# Designing a helical minibinder against YmgB/AriR

A methionine lies among leucines, valines and alanines on a helical face of the biofilm development protein YmgB/AriR from Pantoea, with acidic residues nearby. This face was the target for an 89-residue minibinder. The structures described here were all predicted, and every binding outcome was computed from them rather than measured.

Target sequence (possibly one domain of the protein): MDDEALSDAIAACRLLFGQAVMEIVTEDKPVTREAISEKIHQMFTDINPEAEPVMTLAISLLSRRTD

Starting binder: SNRALYKVLKLIFKGQRRIVKQFIDSPEIEKLLDQAEKKVEEIKKALKNPAVPDKEIQQLLRQLIKLLEEIMEKAFKELMKIKAEEANN

Predicted starting complex, target first:
């Protein structure tokens, strides 16, 4: 993976994370790691199951941030 | 993969449009959403055309990323204002 492709993937992850937070806020729920993870899974399952490999990457990056 | 990145960005765009339509009254953000929609369609056509080089599709995806980043920043600011007003009531 070249540096430009990595940068694009990181930007997409940030956007995905931000979108999940906005959706949780519109539901008047606390913003927690568990809520964000659940929202991201829901977003991929409900809208585009073909994006499953990208969902795996996004969740992996969220997990690495704890480590 | 350009196709995988496109699918994620399209997902994010659809979510942004849903939130803005339901919660945010901003003509500025609506104009940005219209620009992002046109870019989504442009990338969709480019992905179907084997004559379009991968590097050209990558540049289109970066343009979409920039639009979605601007929409996210502005939409989040508006949403936080709305939620702050609700908490005061």
């Amino acid at each position: 993976m070249d540096d430009e492709a990595l940068s694009d993937a990181i930007a997409a992850c940030r956007l995905l994370f931000g979108q999940a937070v906005m959706e949780i806020v519109t539901e008047d729920k606390p913003v927690t790691r568990e809520a964000i993870s659940e929202k991201i899974h829901q977003m991929f399952t409900d809208i585009n199951p073909e994006a499953e490999p990208v969902m795996t990457l996004a969740i992996s990056l969220l997990s690495r941030r704890t480590d | 993969s350009n196709r995988a990145l496109y699918k994620v960005l399209k997902l994010i765009f659809k979510g942004q449009r849903r939130i803005v339509k339901q919660f945010i009254d901003s003509p500025e953000i609506e104009k940005l959403l219209d620009q992002a929609e046109k870019k989504v369609e442009e990338i969709k056509k480019a992905l179907k055309n084997p004559a379009v080089p991968d590097k050209e599709i990558q540049q289109l995806l970066r343009q979409l990323i920039k639009l979605l980043e601007e929409i996210m920043e502005k939409a989040f600011k508006e949403l936080m204002k709305i939620k702050a007003e609700e908490a005061n009531n």

The binder met the target with its first and third helices, both of which touched the methionine, target Met22. All mutations were in the binder, and each variant was built on the best design so far and compared with it.

## Ala4Val, Phe76Gly and Lys83Val

Ala4Val, Phe76Gly and Lys83Val gave a poorer predicted binder. Val4 reached target Glu50, but the third helix lost its hold: glycine, lacking a side chain, only grazed target Met22, and Val83 gave up lysine's salt bridge to target Asp28. Those losses probably outweighed the gain.

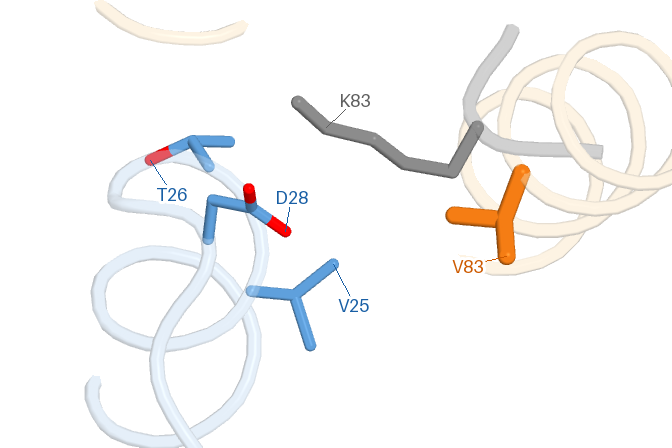
Lys83Val near target Val25, Thr26 and Asp28, with the old side chain gray, the new one orange and target residues blue. Only one of the repeated predictions is pictured each time, with dashes for its possible hydrogen bonds; some don't hold up in repeat predictions, and the text doesn't count them.

## Gln16Tyr, Arg62Glu and Lys83Leu

With Gln16Tyr, Arg62Glu and Lys83Leu, the modelled interaction got weaker. Arg62 had formed salt bridges with target Glu4 and Asp8, so glutamate there turned attraction into likely repulsion. Leu83 lost the bridge to target Asp28. Tyr16's new packing and hydrogen bond to the backbone of target Leu15 apparently could not compensate.

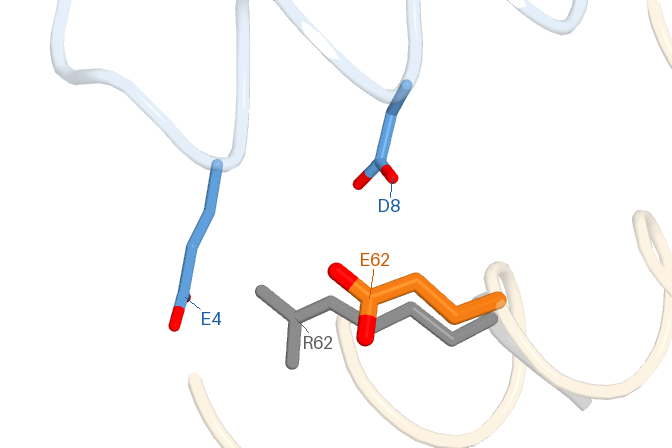
Arg62Glu beside target Glu4 and Asp8.

## Val8Met, Ile19Arg and Ile65Lys

Val8Met, Ile19Arg and Ile65Lys were predicted to destabilize the complex greatly. Arg19 bridged to target Glu23 and Glu27, and Lys65 to target Asp8. However, Arg19 also left target Thr26 and approached the like charge of target Lys39, while Met8 lost valine's contact with target Phe44. New salt bridges may not repay disturbed packing, partly because charges must shed water to enter an interface.

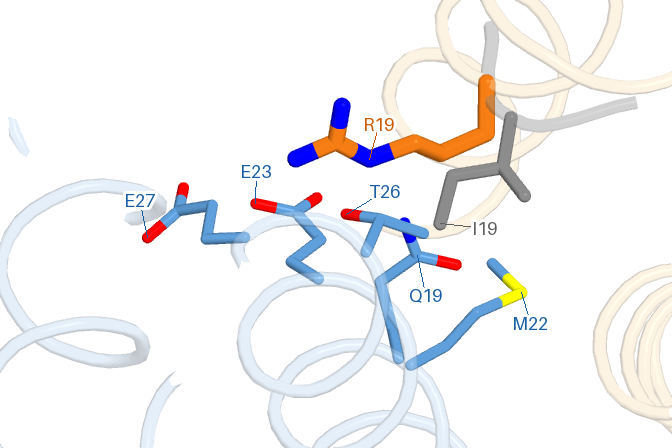
Ile19Arg with target Gln19, Met22, Glu23, Thr26 and Glu27.

## Leu9Gln, Leu11Ile and Leu79Lys

A poorer predicted binder came from Leu9Gln, Leu11Ile and Leu79Lys. Ile11 kept leucine's partners, but Gln9 let go of target Ala12, and Lys79 retained target Met22 while losing Val25 and Thr26. Replacing hydrophobic side chains with polar ones was the likelier cost.

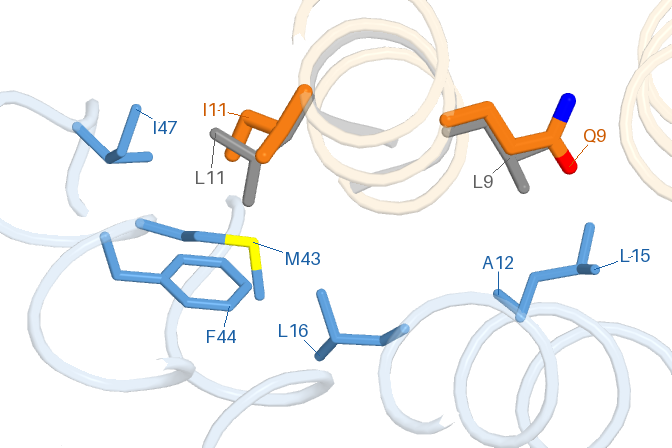
Leu11Ile and Leu9Gln with target Ala12, Leu15, Leu16, Met43, Phe44 and Ile47.

## Lys7Tyr, Met72Gln and Met80Leu

Lys7Tyr, Met72Gln and Met80Leu were predicted to stabilize the complex. In the first helix, Tyr7 traded lysine's salt bridge with target Glu50 for broader packing against that residue and the target's loop residues Ile47 and Asn48. In the third, Gln72 lost methionine's contacts with target Gln19 and Met22 but hydrogen-bonded to the backbone of target Leu15. Leu80 no longer held target Val25.

The broad ring and the well-placed amide were both plausible contributors, though neither was isolated. All three mutations were carried forward.

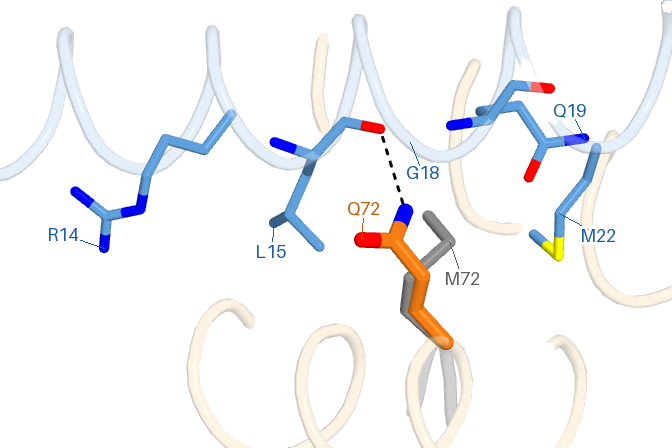
Met72Gln with target Arg14, Leu15, Gly18, Gln19 and Met22.

## Leu11Ala, Leu79Met and Lys83Tyr

The modelled interaction got much weaker with Leu11Ala, Leu79Met and Lys83Tyr. Leu11 had covered target Met43, Phe44 and Ile47, whereas the short alanine reached only Ile47. Met79 kept just target Thr26, and Tyr83 held neither target Val25 nor Asp28. Both binding helices lost contacts, which could explain the size of the drop.

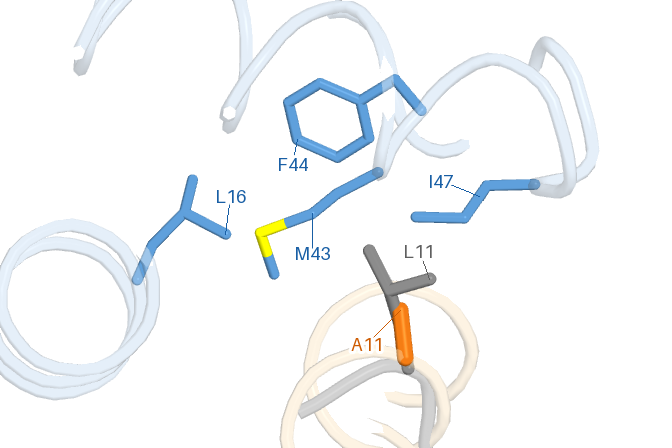
Leu11Ala with target Leu16, Met43, Phe44 and Ile47.

## Leu5Gly, Phe23Leu and Phe76Trp

Leu5Gly, Phe23Leu and Phe76Trp made a poorer predicted binder. The larger Trp76 added target Val25 to Val21 and Met22, and Leu23 still rested on target Thr26. Gly5, however, lost contact with target Asp8, and glycine's flexibility may also have loosened the first helix.

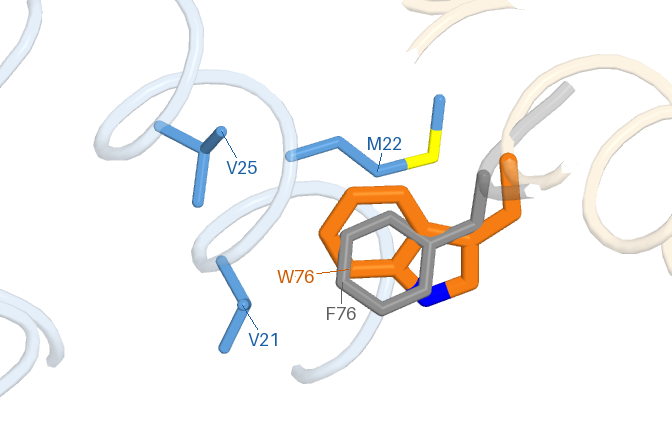
Phe76Trp with target Val21, Met22 and Val25.

## Ile19Leu, Arg62Tyr and Phe76Val

Together, Ile19Leu, Arg62Tyr and Phe76Val were predicted to destabilize the complex. Leu19 preserved isoleucine's partners. Neutral Tyr62 could not replace the salt bridges to target Glu4 and Asp8, and the smaller Val76 fell short of target Val21, so these two were the stronger suspects.

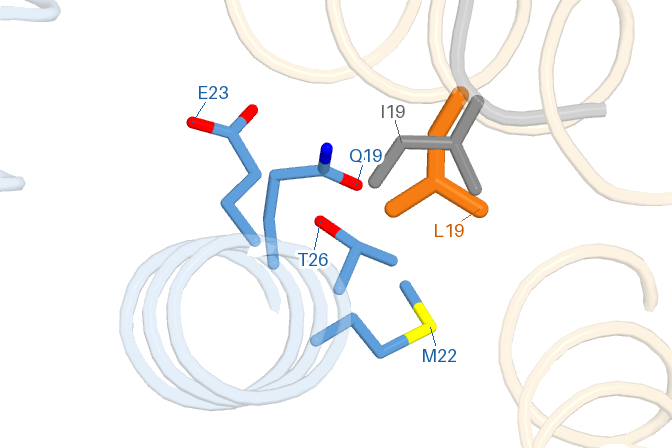
Ile19Leu with target Gln19, Met22, Glu23 and Thr26.

## Leu9Trp, Gln16Ile and Leu68Arg

Leu9Trp, Gln16Ile and Leu68Arg produced a far poorer predicted binder. The complex could not be modelled reliably, leaving the new contacts unknown. Leu68 had lain against target Leu15, an unpromising partner for charged arginine, and the bulky Trp9 may have crowded the same area. Both explanations remained conjecture.

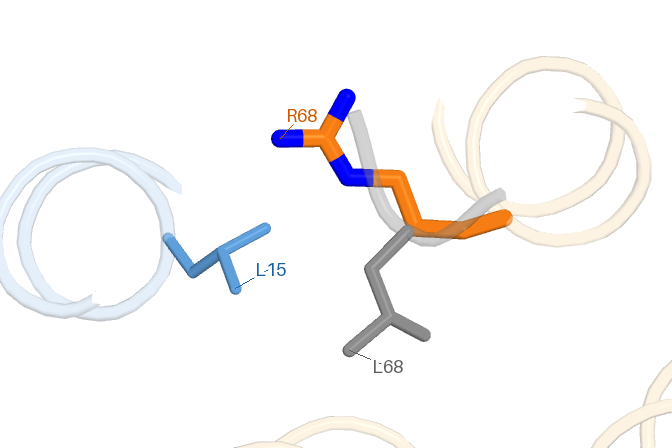
Leu68Arg beside target Leu15.

## Tyr7Lys, Gly15Phe and Arg62Lys

Tyr7Lys, Gly15Phe and Arg62Lys weakened the modelled interaction. The restored Lys7 found no stable partner where tyrosine had covered target Ile47, Asn48 and Glu50. Lys62 kept arginine's salt bridges but not its packing. Phe15 retained the backbone hydrogen bond to target Gln19 and reached target Met43, yet binder Arg18 lost its bridge to target Glu23, perhaps displaced by the added bulk.

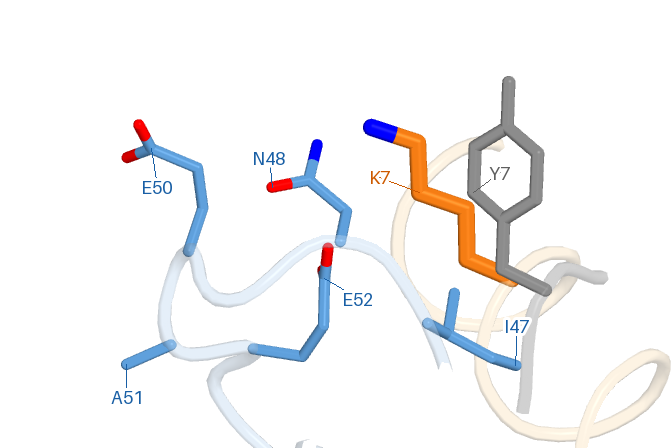
Tyr7Lys with target Ile47, Asn48, Glu50, Ala51 and Glu52.

## Tyr7Leu, Phe23Tyr and Glu30Asp

The variant with Tyr7Leu, Phe23Tyr and Glu30Asp was a poorer predicted binder. Leu7 kept only target Asn48 of tyrosine's partners. Tyr23 touched target Thr26 as phenylalanine had, and position 30 in the second helix made no lasting target contact with either residue. This pointed tentatively to the loss of the ring at position 7.

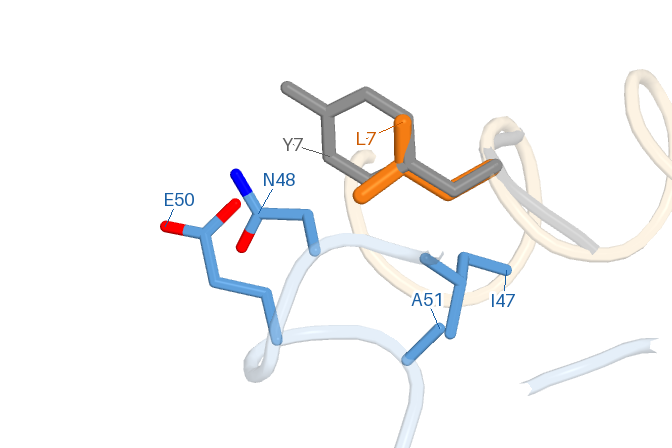
Tyr7Leu with target Ile47, Asn48, Glu50 and Ala51.

## Phe23Tyr, Glu41Asp and Ile57Val

The variant with Phe23Tyr, Glu41Asp and Ile57Val was a better predicted binder. The contacts did not explain why: Tyr23 simply stayed on target Thr26, and positions 41 and 57 had no lasting target contact before or after. Phe23Tyr had also appeared in the preceding, poorer variant and could not be credited alone. All three mutations were carried forward.

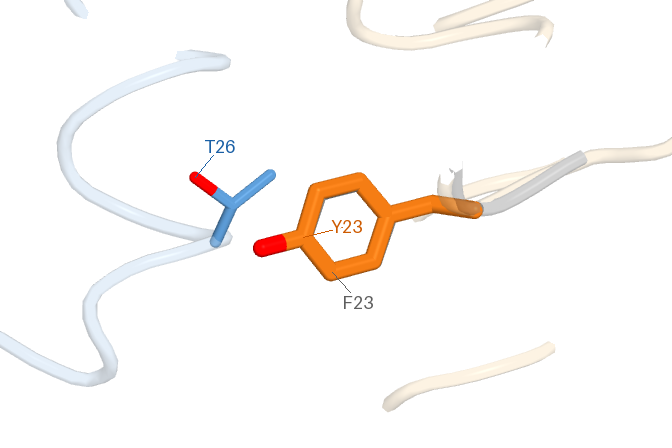
Phe23Tyr beside target Thr26.

## Tyr7Leu, Leu9Met and Leu79Met

Tyr7Leu, Leu9Met and Leu79Met were predicted to destabilize the complex. Met9 settled onto target Ala12 and Leu15, which leucine had only brushed. But Leu7 exchanged target Ile47 for Ala51, and Met79 lost target Val25. Both substitutions had lost those same partners before, suggesting that tyrosine and leucine fitted their sites better.

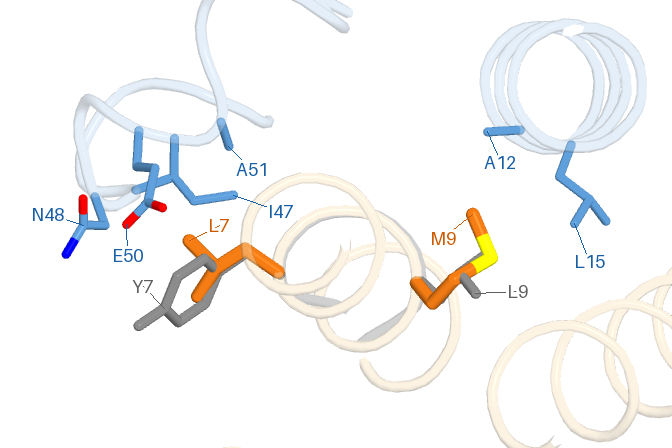
Tyr7Leu and Leu9Met with target Ala12, Leu15, Ile47, Asn48, Glu50 and Ala51.

## Val8Ile, Gln16His and Gln72Tyr

With Val8Ile, Gln16His and Gln72Tyr, the modelled interaction got weaker, although His16 gained hydrogen bonds to target Gln19. Tyr72 reached target Met22 but gave up glutamine's packing and backbone hydrogen bond at target Leu15. Ile8 swapped target Leu16 for Ile47, which binder Tyr7 stopped touching, as though the larger side chain had crowded its neighbour.

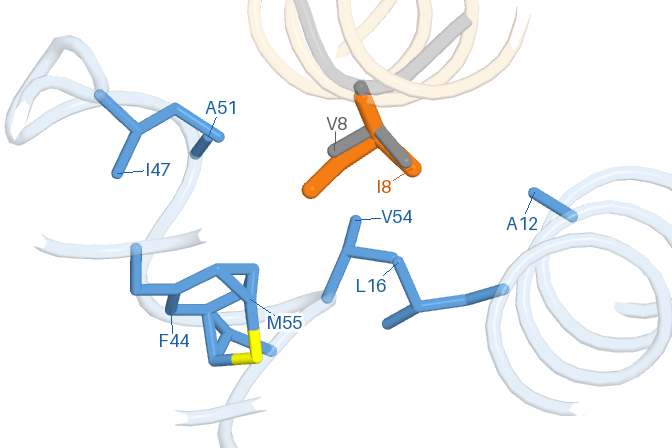
Val8Ile with target Ala12, Leu16, Phe44, Ile47, Ala51, Val54 and Met55.

## Ser1Pro, Gln16Pro and Ile19Asn

A poorer predicted binder resulted from Ser1Pro, Gln16Pro and Ile19Asn. Pro1 lost serine's hydrogen bond to target Glu50, and polar Asn19 gave up isoleucine's packing across target Met22, Glu23 and Thr26. Proline cannot donate a backbone hydrogen bond, so Pro16 may have distorted the helix; the adjacent Gly15 did lose its bond to target Gln19.

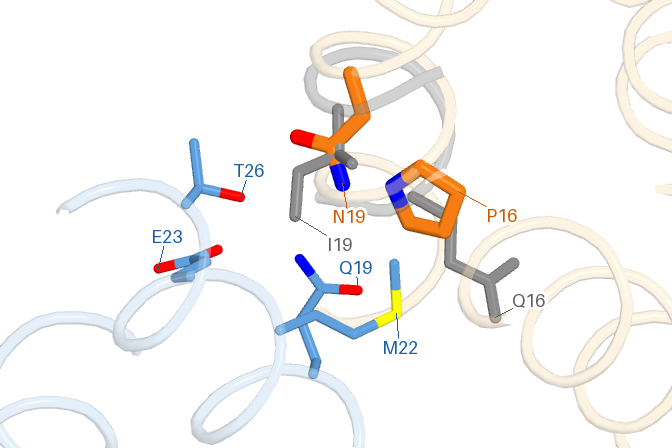
Ile19Asn and Gln16Pro with target Gln19, Met22, Glu23 and Thr26.

## Ala4Asn, Leu11Val and Ile19Leu

Ala4Asn, Leu11Val and Ile19Leu left the modelled interaction weaker. Position 4 remained marginal and Leu19 again kept isoleucine's partners, while the shorter Val11 no longer reached target Ile47. Insufficient reach was a plausible cause, though not an isolated one.

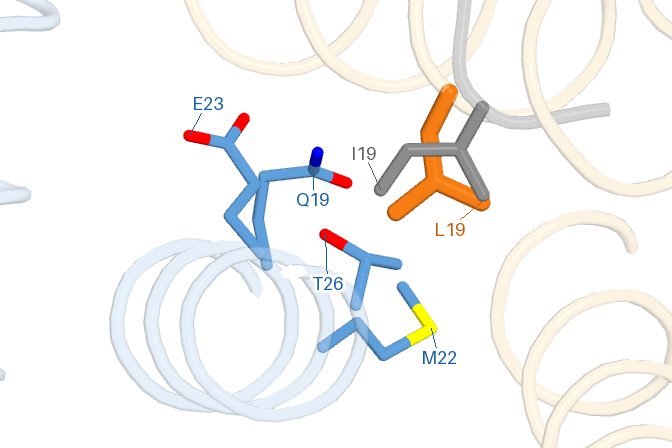
Ile19Leu alongside target Gln19, Met22, Glu23 and Thr26.

## The resulting design

The best design overall carried Lys7Tyr, Phe23Tyr, Glu41Asp, Ile57Val, Met72Gln and Met80Leu. It was a far better predicted binder than the starting design, and its interface was modelled with confidence.

Final binder: SNRALYYVLKLIFKGQRRIVKQYIDSPEIEKLLDQAEKKVDEIKKALKNPAVPDKEVQQLLRQLIKLLEEIQEKAFKELLKIKAEEANN

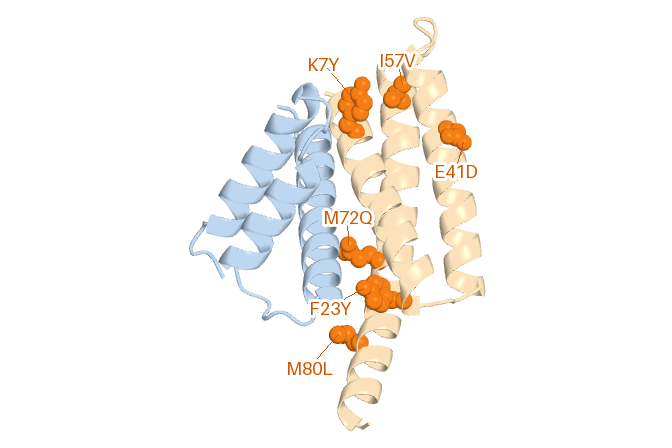
The final complex, with the target pale blue, the binder pale orange and side chains that differ from the start as orange spheres.

## What this target wants from a binder

Because mutations came in groups, preferences at single positions were inferences. The predictions favored hydrophobic side chains of matched size: binder Val8 and Leu11 around target Phe44, Ile12 and Leu68 against target Leu15, and Ile19, Phe76 and Leu79 around target Met22. They also favored a tyrosine at position 7 against the target's Ile47–Asn48 loop and a glutamine at 72 bonding to the backbone of target Leu15.

Around this core, the preferred designs paired positive binder residues with target acids: Arg62 with Glu4 and Asp8, Arg18 with Glu23, and Lys83 with Asp28. The predictions argued against an acid at 62, shorter side chains at 11 or 76, polar or charged ones at 19, 68 or 79, and new glycines or prolines within the binding helices. Extra contacts generally did not rescue a variant that gave up established ones.